# Side-chain chemistry of a minibinder for a Persephonella globin-sensor domain

The site on this globin-sensor domain-containing protein from Persephonella sp. posed a problem of mixed chemistry. Its helices displayed aliphatic and aromatic side chains among many lysines, so a binder had to cover nonpolar surface without leaving charged groups cut off from water and unpaired.

Target sequence: MINSIKSVLESSANLSNLSKSDFELLNEYKDILSQWTDGLVKTFYDTIFTFDKTASIPHKGERAKLEKTLTDWYMDIISGELTGKFWMKQWYVGLVHIYRNVDNKYMVAMMGKFQEEFMKKTFENFDKDLALKISSAFNRITNTILAVIVEGYINMYIKSLEGMTGINKEILDRMVAIESKKLFFEYKS

Starting 65-residue binder: MSKSDFPFEAWTDYAKSDEAQKLERAFDKIFSGEFSGDLEELIKSDDDDLKALVKFLKDIFKDLD

The two are predicted to dock like this:
């Protein structure tokens, strides 16, 4: 858990250039960015409820609570003061997605939707150069959050397999590699 | 430690905290089978690591409420 989160944060810093200045940039403009909250949150959940496969995931009457969670998440991001506890919460969100039967493909698609809607708002409200900087900072941060959530999801899945089978991750990886090789050979033959 | 250009330091500090260490041990206990109860049994546990997990989950649920 702790080492997995560390690895994601290191990867984002080294590969996508995530830096403290990204959070500082969002905080600089937070009064404007916070005005977008209700519209962004509404669009997010309207989209979920338009698609049959995601519309069934929330429990009856749950939308208001989920909107508040997304609102608080967005406000934390633009505050510029992400805590270490915030990253732990993101990892745990991955586990909740397993419990709720939320496939990673839906989570990735909805994050992309939120990022696009945020970017549209930046180009409506800022000049081109500043809009690009703000939306890029938001994307680097939210892609890192997405990676932490996916790590939580994958770690839970692997831990469950190890507990059920007694087979460790290194052995599982070799077994998958062997089976992938067999499948590729059969496919070509 | 100064908040440099990377938010990694805030995670490093939190990861050393008593709360983060308890949450890691609680997670390991559940997946090792050391704790095998349901949510109601988890809430009532006297184990300090599991109590920290319950507190953490309650904070998340408050955010959902």
């Amino acid at each position: 858990m702790i080492n997995s989160i560390k690895s994601v944060l290191e990867s984002s810093a080294n590969l996508s250039n995530l830096s403290k200045s990204d959070f500082e940039l969002l905080n600089e403009y937070k009064d404007i960015l916070s005005q977008w909250t209700d519209g962004l949150v509404k669009t997010f959940y309207d989209t979920i409820f338009t698609f049959d496969k995601t519309a069934s995931i929330p429990h009856k009457g749950e939308r208001a609570k989920l909107e508040k969670t997304l609102t608080d998440w967005y406000m934390d991001i633009i505050s510029g003061e992400l805590t270490g506890k915030f990253w732990m919460k993101q990892w745990y969100v991955g586990l909740v997605h397993i419990y709720r039967n939320v496939d990673n493909k839906y989570m990735v698609a909805m994050m992309g939707k939120f990022q696009e809607e945020f970017m549209k708002k930046t180009f409506e409200n800022f000049d081109k150069d500043l809009a690009l900087k703000i939306s890029s900072a938001f994307n680097r941060i939210t892609n890192t959050i997405l990676a932490v959530i996916v790590e939580g999801y994958i770690n839970m899945y692997i831990k469950s397999l190890e507990g059920m089978t007694g087979i460790n991750k290194e052995i599982l990886d070799r077994m998958v590699a062997i089976e992938s090789k067999k499948l590729f050979f059969e496919y070509k033959s | 430690m100064s908040k440099s250009d990377f938010p990694f330091e805030a995670w490093t500090d939190y990861a050393k905290s008593d709360e983060a260490q308890k949450l890691e041990r609680a997670f390991d206990k559940i997946f090792s089978g050391e704790f095998s109860g349901d949510l109601e049994e988890l809430i009532k546990s006297d184990d300090d690591d599991l109590k920290a997990l319950v507190k953490f989950l309650k904070d998340i649920f408050k955010d959902l409420d």

All structures and outcomes described here were computed, and none was tested by experiment. Each round mutated the best design so far, called the parent, and was judged against it.

## 1. Position 27

Tyrosine in place of Phe27 likely favored complex formation. On the binder's second helix, phenylalanine had only grazed target Trp91 and Leu95. Tyrosine lay against the target's Met1, Trp91, Asn155 and Lys159, and hydrogen-bonded to Asn155 and the Met156 backbone. A ring with a polar group may have suited this partly polar patch, although the whole binder also shifted. The variant became the parent.

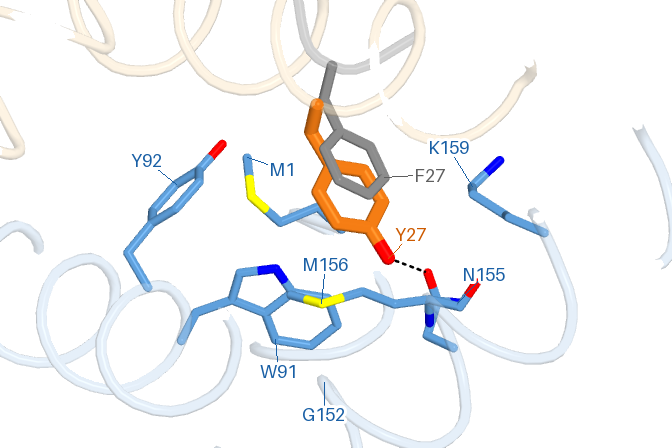
Tyrosine (orange) in place of binder Phe27 (gray), with target residues in blue, including Trp91, Asn155 and Met156. Throughout, dashed lines are the polar contacts of just the one model drawn; a bond that most other predictions lack is treated as absent in the text.

## 2. Positions 23 and 27

With alanine in place of Leu23 and histidine in place of Tyr27, the predicted interaction was essentially undisturbed. Alanine retained the second helix's contact with target Met88 but lost a backbone hydrogen bond to target Tyr92. Histidine touched only target Met156, suggesting that the tyrosine's hydrogen bonds were dispensable in this combination. The parent was kept.

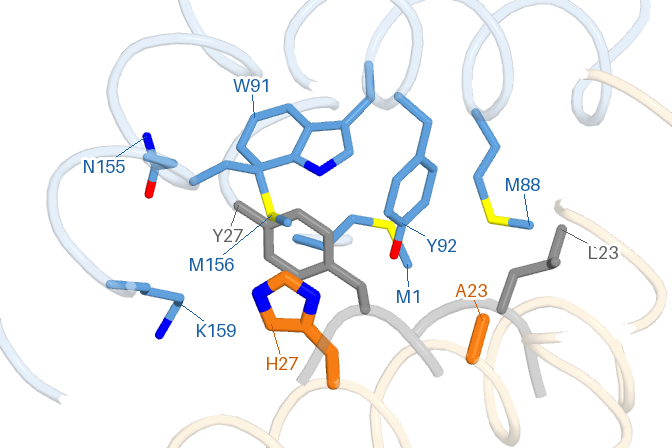
Alanine in place of Leu23 and histidine in place of Tyr27, with target Met88, Tyr92, Asn155 and Met156.

## 3. Position 8

When introduced into this binder, leucine in place of Phe8 had no appreciable effect on predicted binding. This first-helix side chain moved from target Leu9 to Lys6 and Glu10, perhaps exchanging one modest contact for another, since charged residues also offer nonpolar methylene groups. The mutation was not retained.

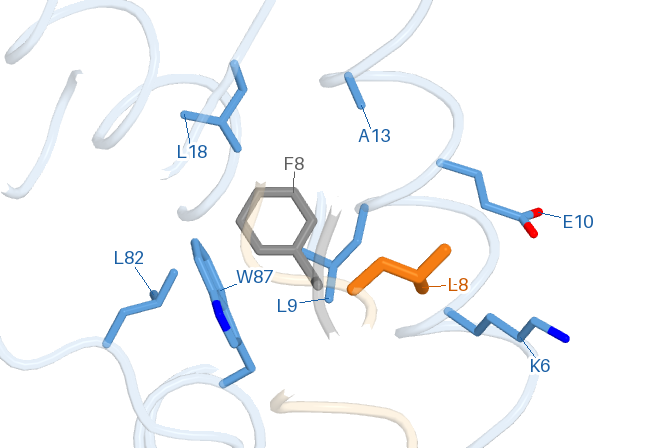
Leucine in place of Phe8, with target Lys6, Leu9 and Glu10.

## 4. Positions 20 and 23

The modelled grip of the variant with methionine in place of Ala20 and valine in place of Leu23 loosened greatly. In the parent's second helix, Ala20 had brushed target Ile2 and Met88, and Leu23 had rested on that same methionine. The variant could not be placed reliably, so its contacts were unknown. Crowding by the longer side chain and valine's low helix propensity were both possible causes. Both mutations were discarded.

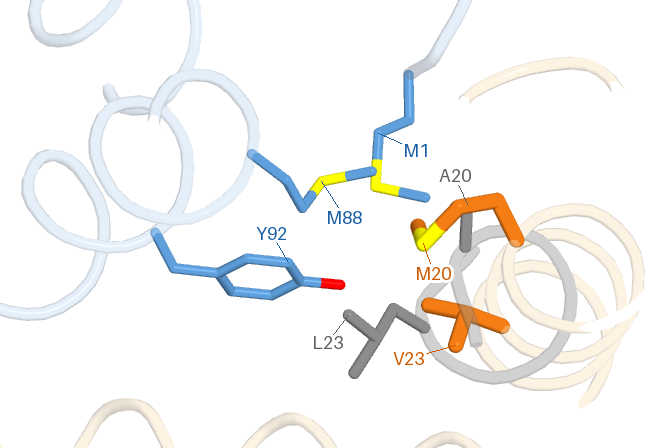
Methionine in place of Ala20 and valine in place of Leu23, with target Met1, Met88 and Tyr92.

## 5. Positions 8, 14, 19 and 23

With arginine in place of each of Phe8, Glu19 and Leu23, and isoleucine in place of Tyr14, predicted affinity turned out far lower. In the parent, Glu19 had formed a salt bridge with target Lys85, while the other three had covered the target's Leu9, Gly84, Lys85 and Met88. No dependable arrangement emerged for the variant. Added positive charge beside a lysine-rich surface, together with disrupted packing, offered a plausible explanation, but no single mutation could be blamed. The parent stood.

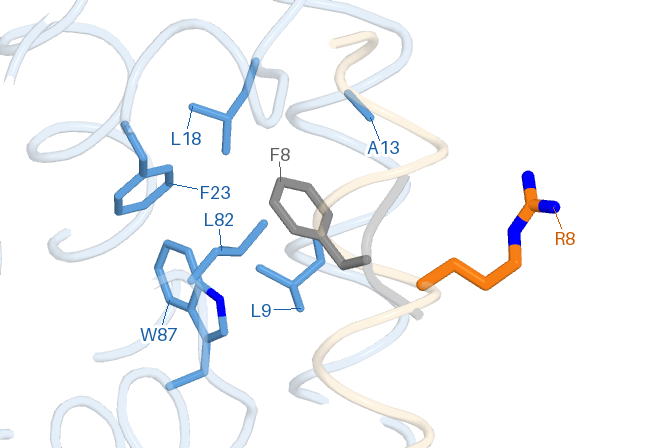
Arginine in place of Phe8, with the variant superimposed on the parent's pose beside target Leu9, Phe23 and Trp87.

## 6. Position 11

The computed effect of phenylalanine in place of Trp11 on binding was positive. From the first helix, both rings contacted the target's Ile2, Ile5, Lys6, Leu9, Gly84, Trp87 and Met88, although phenylalanine lacked tryptophan's hydrogen bond to the Ile2 backbone. The smaller, purely hydrocarbon ring may have fitted this largely nonpolar pocket more comfortably. Nearby, binder Pro7 gained contact with target Lys20 and Phe23. Phe11 was carried forward.

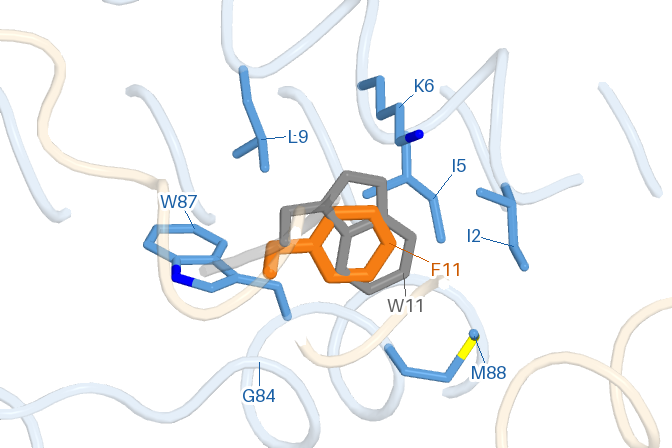
Phenylalanine in place of Trp11, with target Ile2, Ile5, Leu9, Trp87 and Met88.

## 7. Positions 6 and 59

Tyrosine in place of Phe6, together with glutamate in place of Asp59, likely favored complex formation. Either ring at binder position 6 lay against target Glu10 and Ala13. On the fourth helix, aspartate had scarcely reached target Lys85, whereas glutamate, one methylene longer, formed a salt bridge with it. That reach may have helped, though neither mutation was tested alone. Both entered the parent.

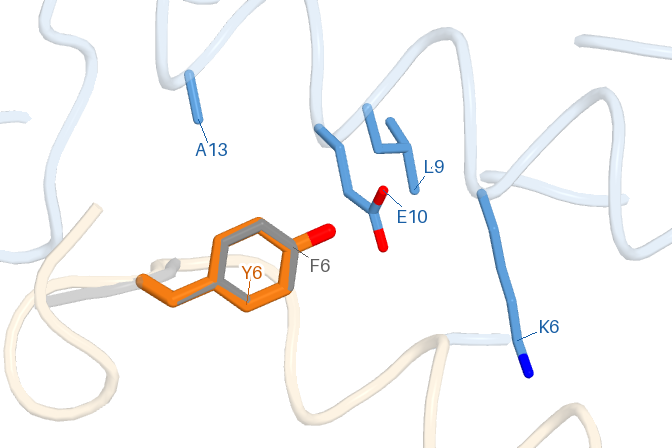
Tyrosine in place of Phe6, with target Glu10 and Ala13.

## 8. Positions 56 and 63

With leucine in place of Phe56 and asparagine in place of Asp63, the modelled interaction was largely undisturbed. On the fourth helix, leucine kept the ring's contacts with target Lys85, Lys89 and Tyr92 but lost Met88. In the binder's tail, asparagine hydrogen-bonded to target Lys65, which aspartate had only skimmed. The changes may have been minor or may have offset each other, and neither was kept.

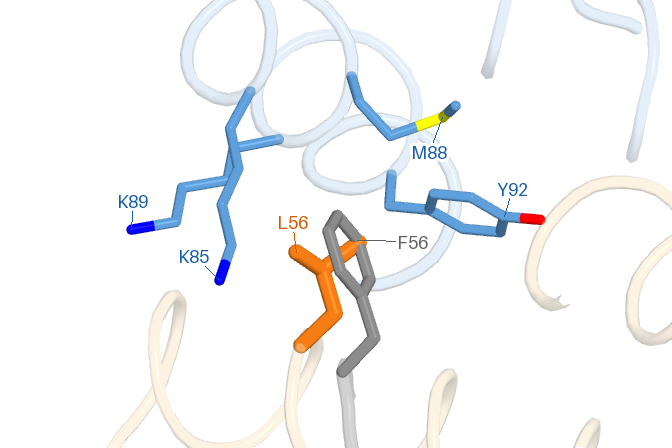
Leucine in place of Phe56, with target Lys85, Met88, Lys89 and Tyr92.

## 9. Positions 3, 7 and 61

When introduced into this binder, tyrosine in place of Lys3, valine in place of Pro7 and tyrosine in place of Phe61 impaired predicted binding. Proline had touched the target's Leu18, Ser19, Lys20 and Phe23; valine met Leu9, Phe23 and Trp87, and the binder shifted. Binder Tyr3 made only glancing contact, while Tyr61 extended from target Val96 to Tyr99 and hydrogen-bonded to Arg100. Rearrangement around the first helix may have outweighed that gain. The parent was retained.

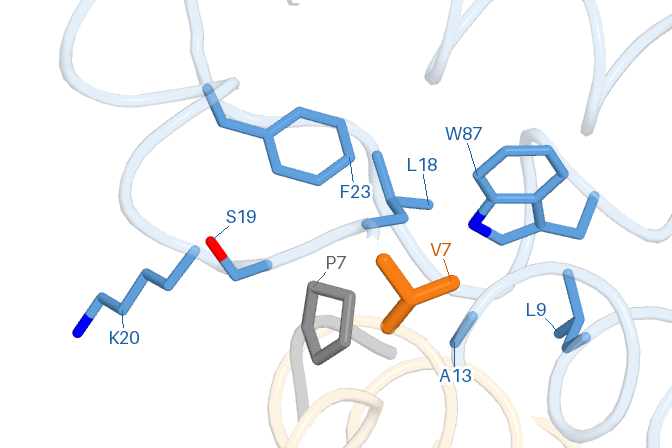
Valine in place of Pro7, with target Leu9, Leu18, Lys20, Phe23 and Trp87.

## 10. Positions 3, 12, 60 and 61

This variant carried tyrosine in place of both Lys3 and Phe61, asparagine in place of Thr12 and valine in place of Ile60, and its predicted grip tightened. Binder Tyr3 had no stable partner, and Asn12 only brushed target Lys6. Valine kept isoleucine's contacts with target Lys89 and Tyr92 and added Val93. Just beyond the fourth helix, Tyr61 again covered target Val96, Tyr99 and Arg100, hydrogen-bonding to the arginine.

Because both tyrosines had appeared in round 9, that setback may have reflected Val7 in that setting, or the absence of Asn12 and Val60. All four mutations were adopted.

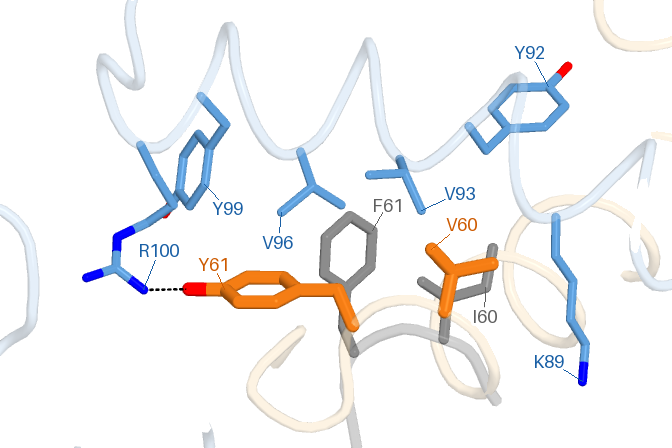
Valine in place of Ile60 and tyrosine in place of Phe61, with target Val93, Val96, Tyr99 and Arg100.

## 11. Positions 24 and 56

With glutamine in place of Glu24 and leucine in place of Phe56, computed affinity turned out higher. On the second helix, glutamine preserved the hydrogen bonds to the backbone of target Met1 and Ile2. Leucine again gave up target Met88, while binder Leu39 gained contact with target Tyr99. The contacts did not clearly explain the improvement, although a neutral amide may have been cheaper to withdraw from water than a carboxylate. Both mutations were kept.

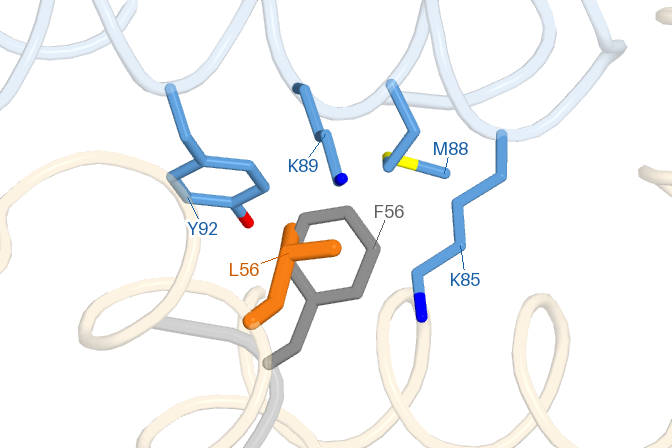
Leucine in place of Phe56, beside target Lys85, Met88, Lys89 and Tyr92.

## 12. Positions 63 and 65

The predicted effect of asparagine in place of both Asp63 and Asp65 was roughly neutral. Binder Asp63 had formed a salt bridge with target Lys65 but sat near the like charge of target Glu62. Asparagine hydrogen-bonded to both, so lost attraction may have balanced relieved repulsion. The binder's last residue had no lasting contact in either form. The parent was unchanged.

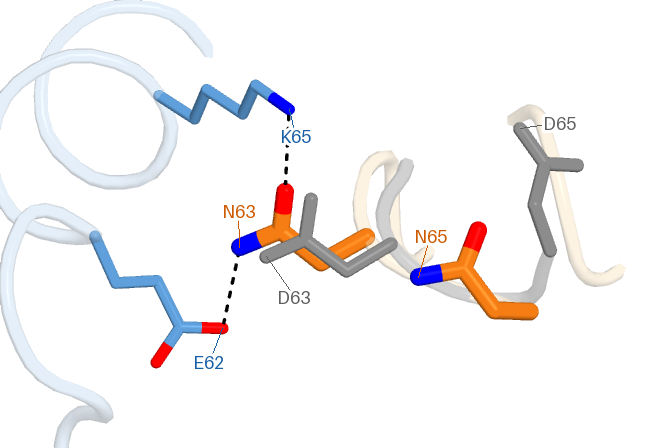
Asparagine in place of binder Asp63 and Asp65, with target Glu62 and Lys65.

## 13. Positions 7, 8 and 63

Valine in place of Pro7, leucine in place of Phe8 and asparagine in place of Asp63 together likely favored complex formation. Valine kept only target Phe23 among proline's partners. Leucine left a broad patch, which by then included target Leu9, Leu18 and Trp87, for Lys6 and Glu10. Meanwhile, binder Tyr3 settled against target Asn17 and Leu18 and made a backbone hydrogen bond to Asn14. Asparagine again bonded to target Glu62 and Lys65.

Each mutation had appeared earlier in a variant that brought no gain, so the benefit probably depended on context, perhaps through reseating of the binder's N-terminus. All three were carried forward.

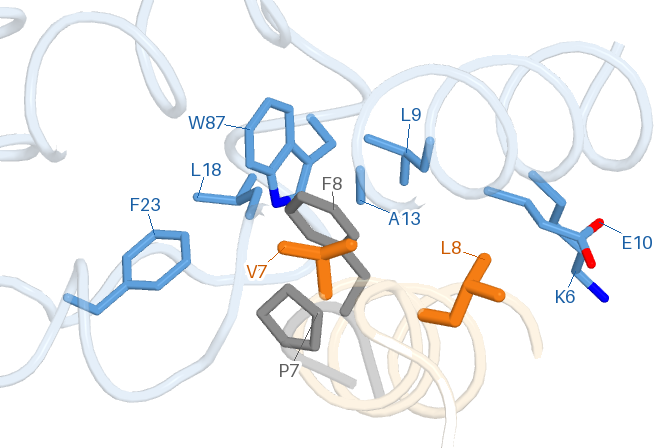
Valine in place of Pro7 and leucine in place of Phe8, with target Lys6, Glu10, Leu18 and Phe23.

## 14. Positions 27 and 31

Due to arginine in place of Tyr27 and tyrosine in place of Phe31, the predicted interaction was severely undermined. Arginine still hydrogen-bonded to target Asn155, and the new tyrosine still touched target Lys159, but both second-helix positions lost target Met156. Uncovering that methionine and bringing positive charge near Lys159 may each have been costly. Neither mutation was retained.

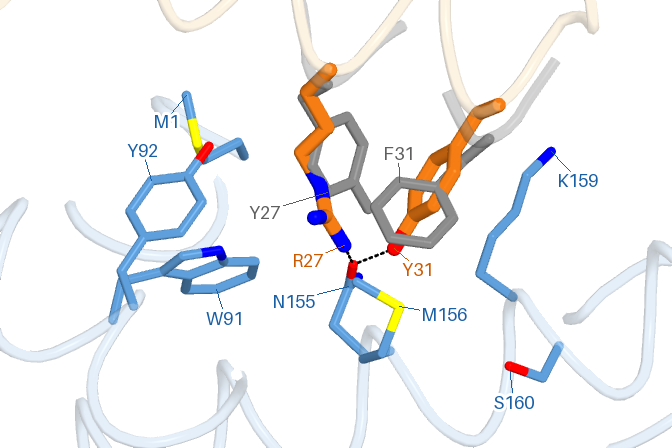
Arginine in place of Tyr27 and tyrosine in place of Phe31, with target Asn155, Met156 and Lys159.

## 15. Position 2

When introduced into this binder, proline in place of Ser2 had essentially no effect on predicted binding. Both residues merely grazed target Asn14 from the N-terminal loop, so little was presumably at stake. The parent remained.

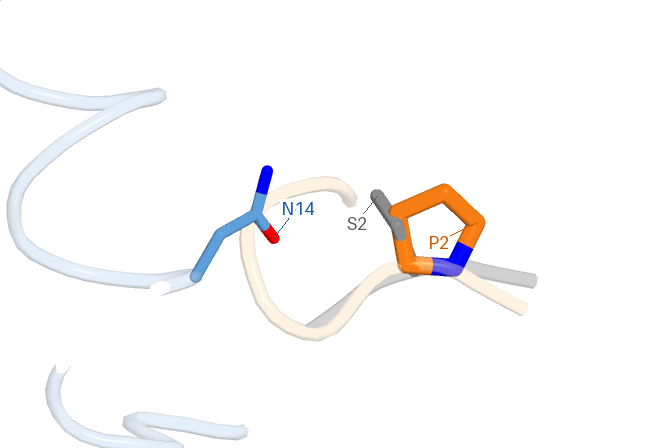
Proline in place of Ser2, with target Asn14.

## What the predictions favored

The best design arose in round 13. Its modelled interface was confident, and its predicted binding was far better than that of the starting design.

Final sequence: MSYSDYVLEAFNDYAKSDEAQKLQRAYDKIFSGEFSGDLEELIKSDDDDLKALVKLLKEVYKNLD

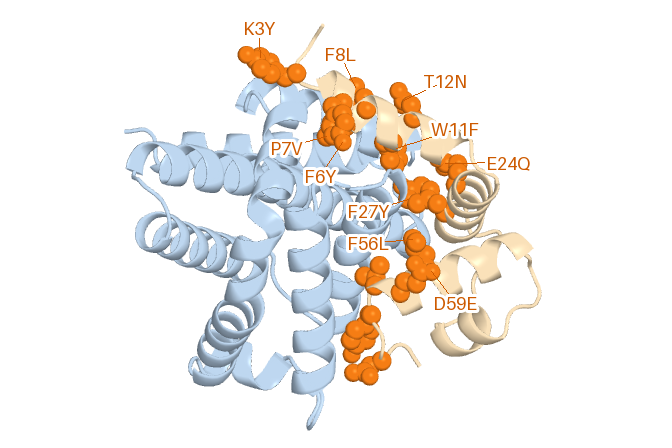
The final complex, with the target in pale blue, the binder in pale orange and side chains that differ from the start as orange spheres.

The predictions favored a nonpolar center, with binder Phe11, preferred over tryptophan, in the pocket around target Ile5, Leu9 and Trp87. Binder Tyr14 and Leu23 covered target Met88, while the polar ring of Tyr27 and the nonpolar ring of Phe31 covered target Met156. Aliphatic side chains at binder positions 56 and 60, followed by Tyr61, ran along the target helix from Lys85 to Arg100.

Around this center, the favored design placed glutamates at positions 19 and 59 against target Lys85, the latter also reaching Lys89. Neutral amides at binder positions 24 and 63 faced target backbone or mixed charges. Many of these choices were never isolated, and those at positions 7 and 8 appeared to depend on their surroundings. The combinations to avoid, according to the predictions, were those that brought arginines to this lysine-rich surface at the expense of packing, or paired a bulky residue at binder position 20 with a β-branched one at 23.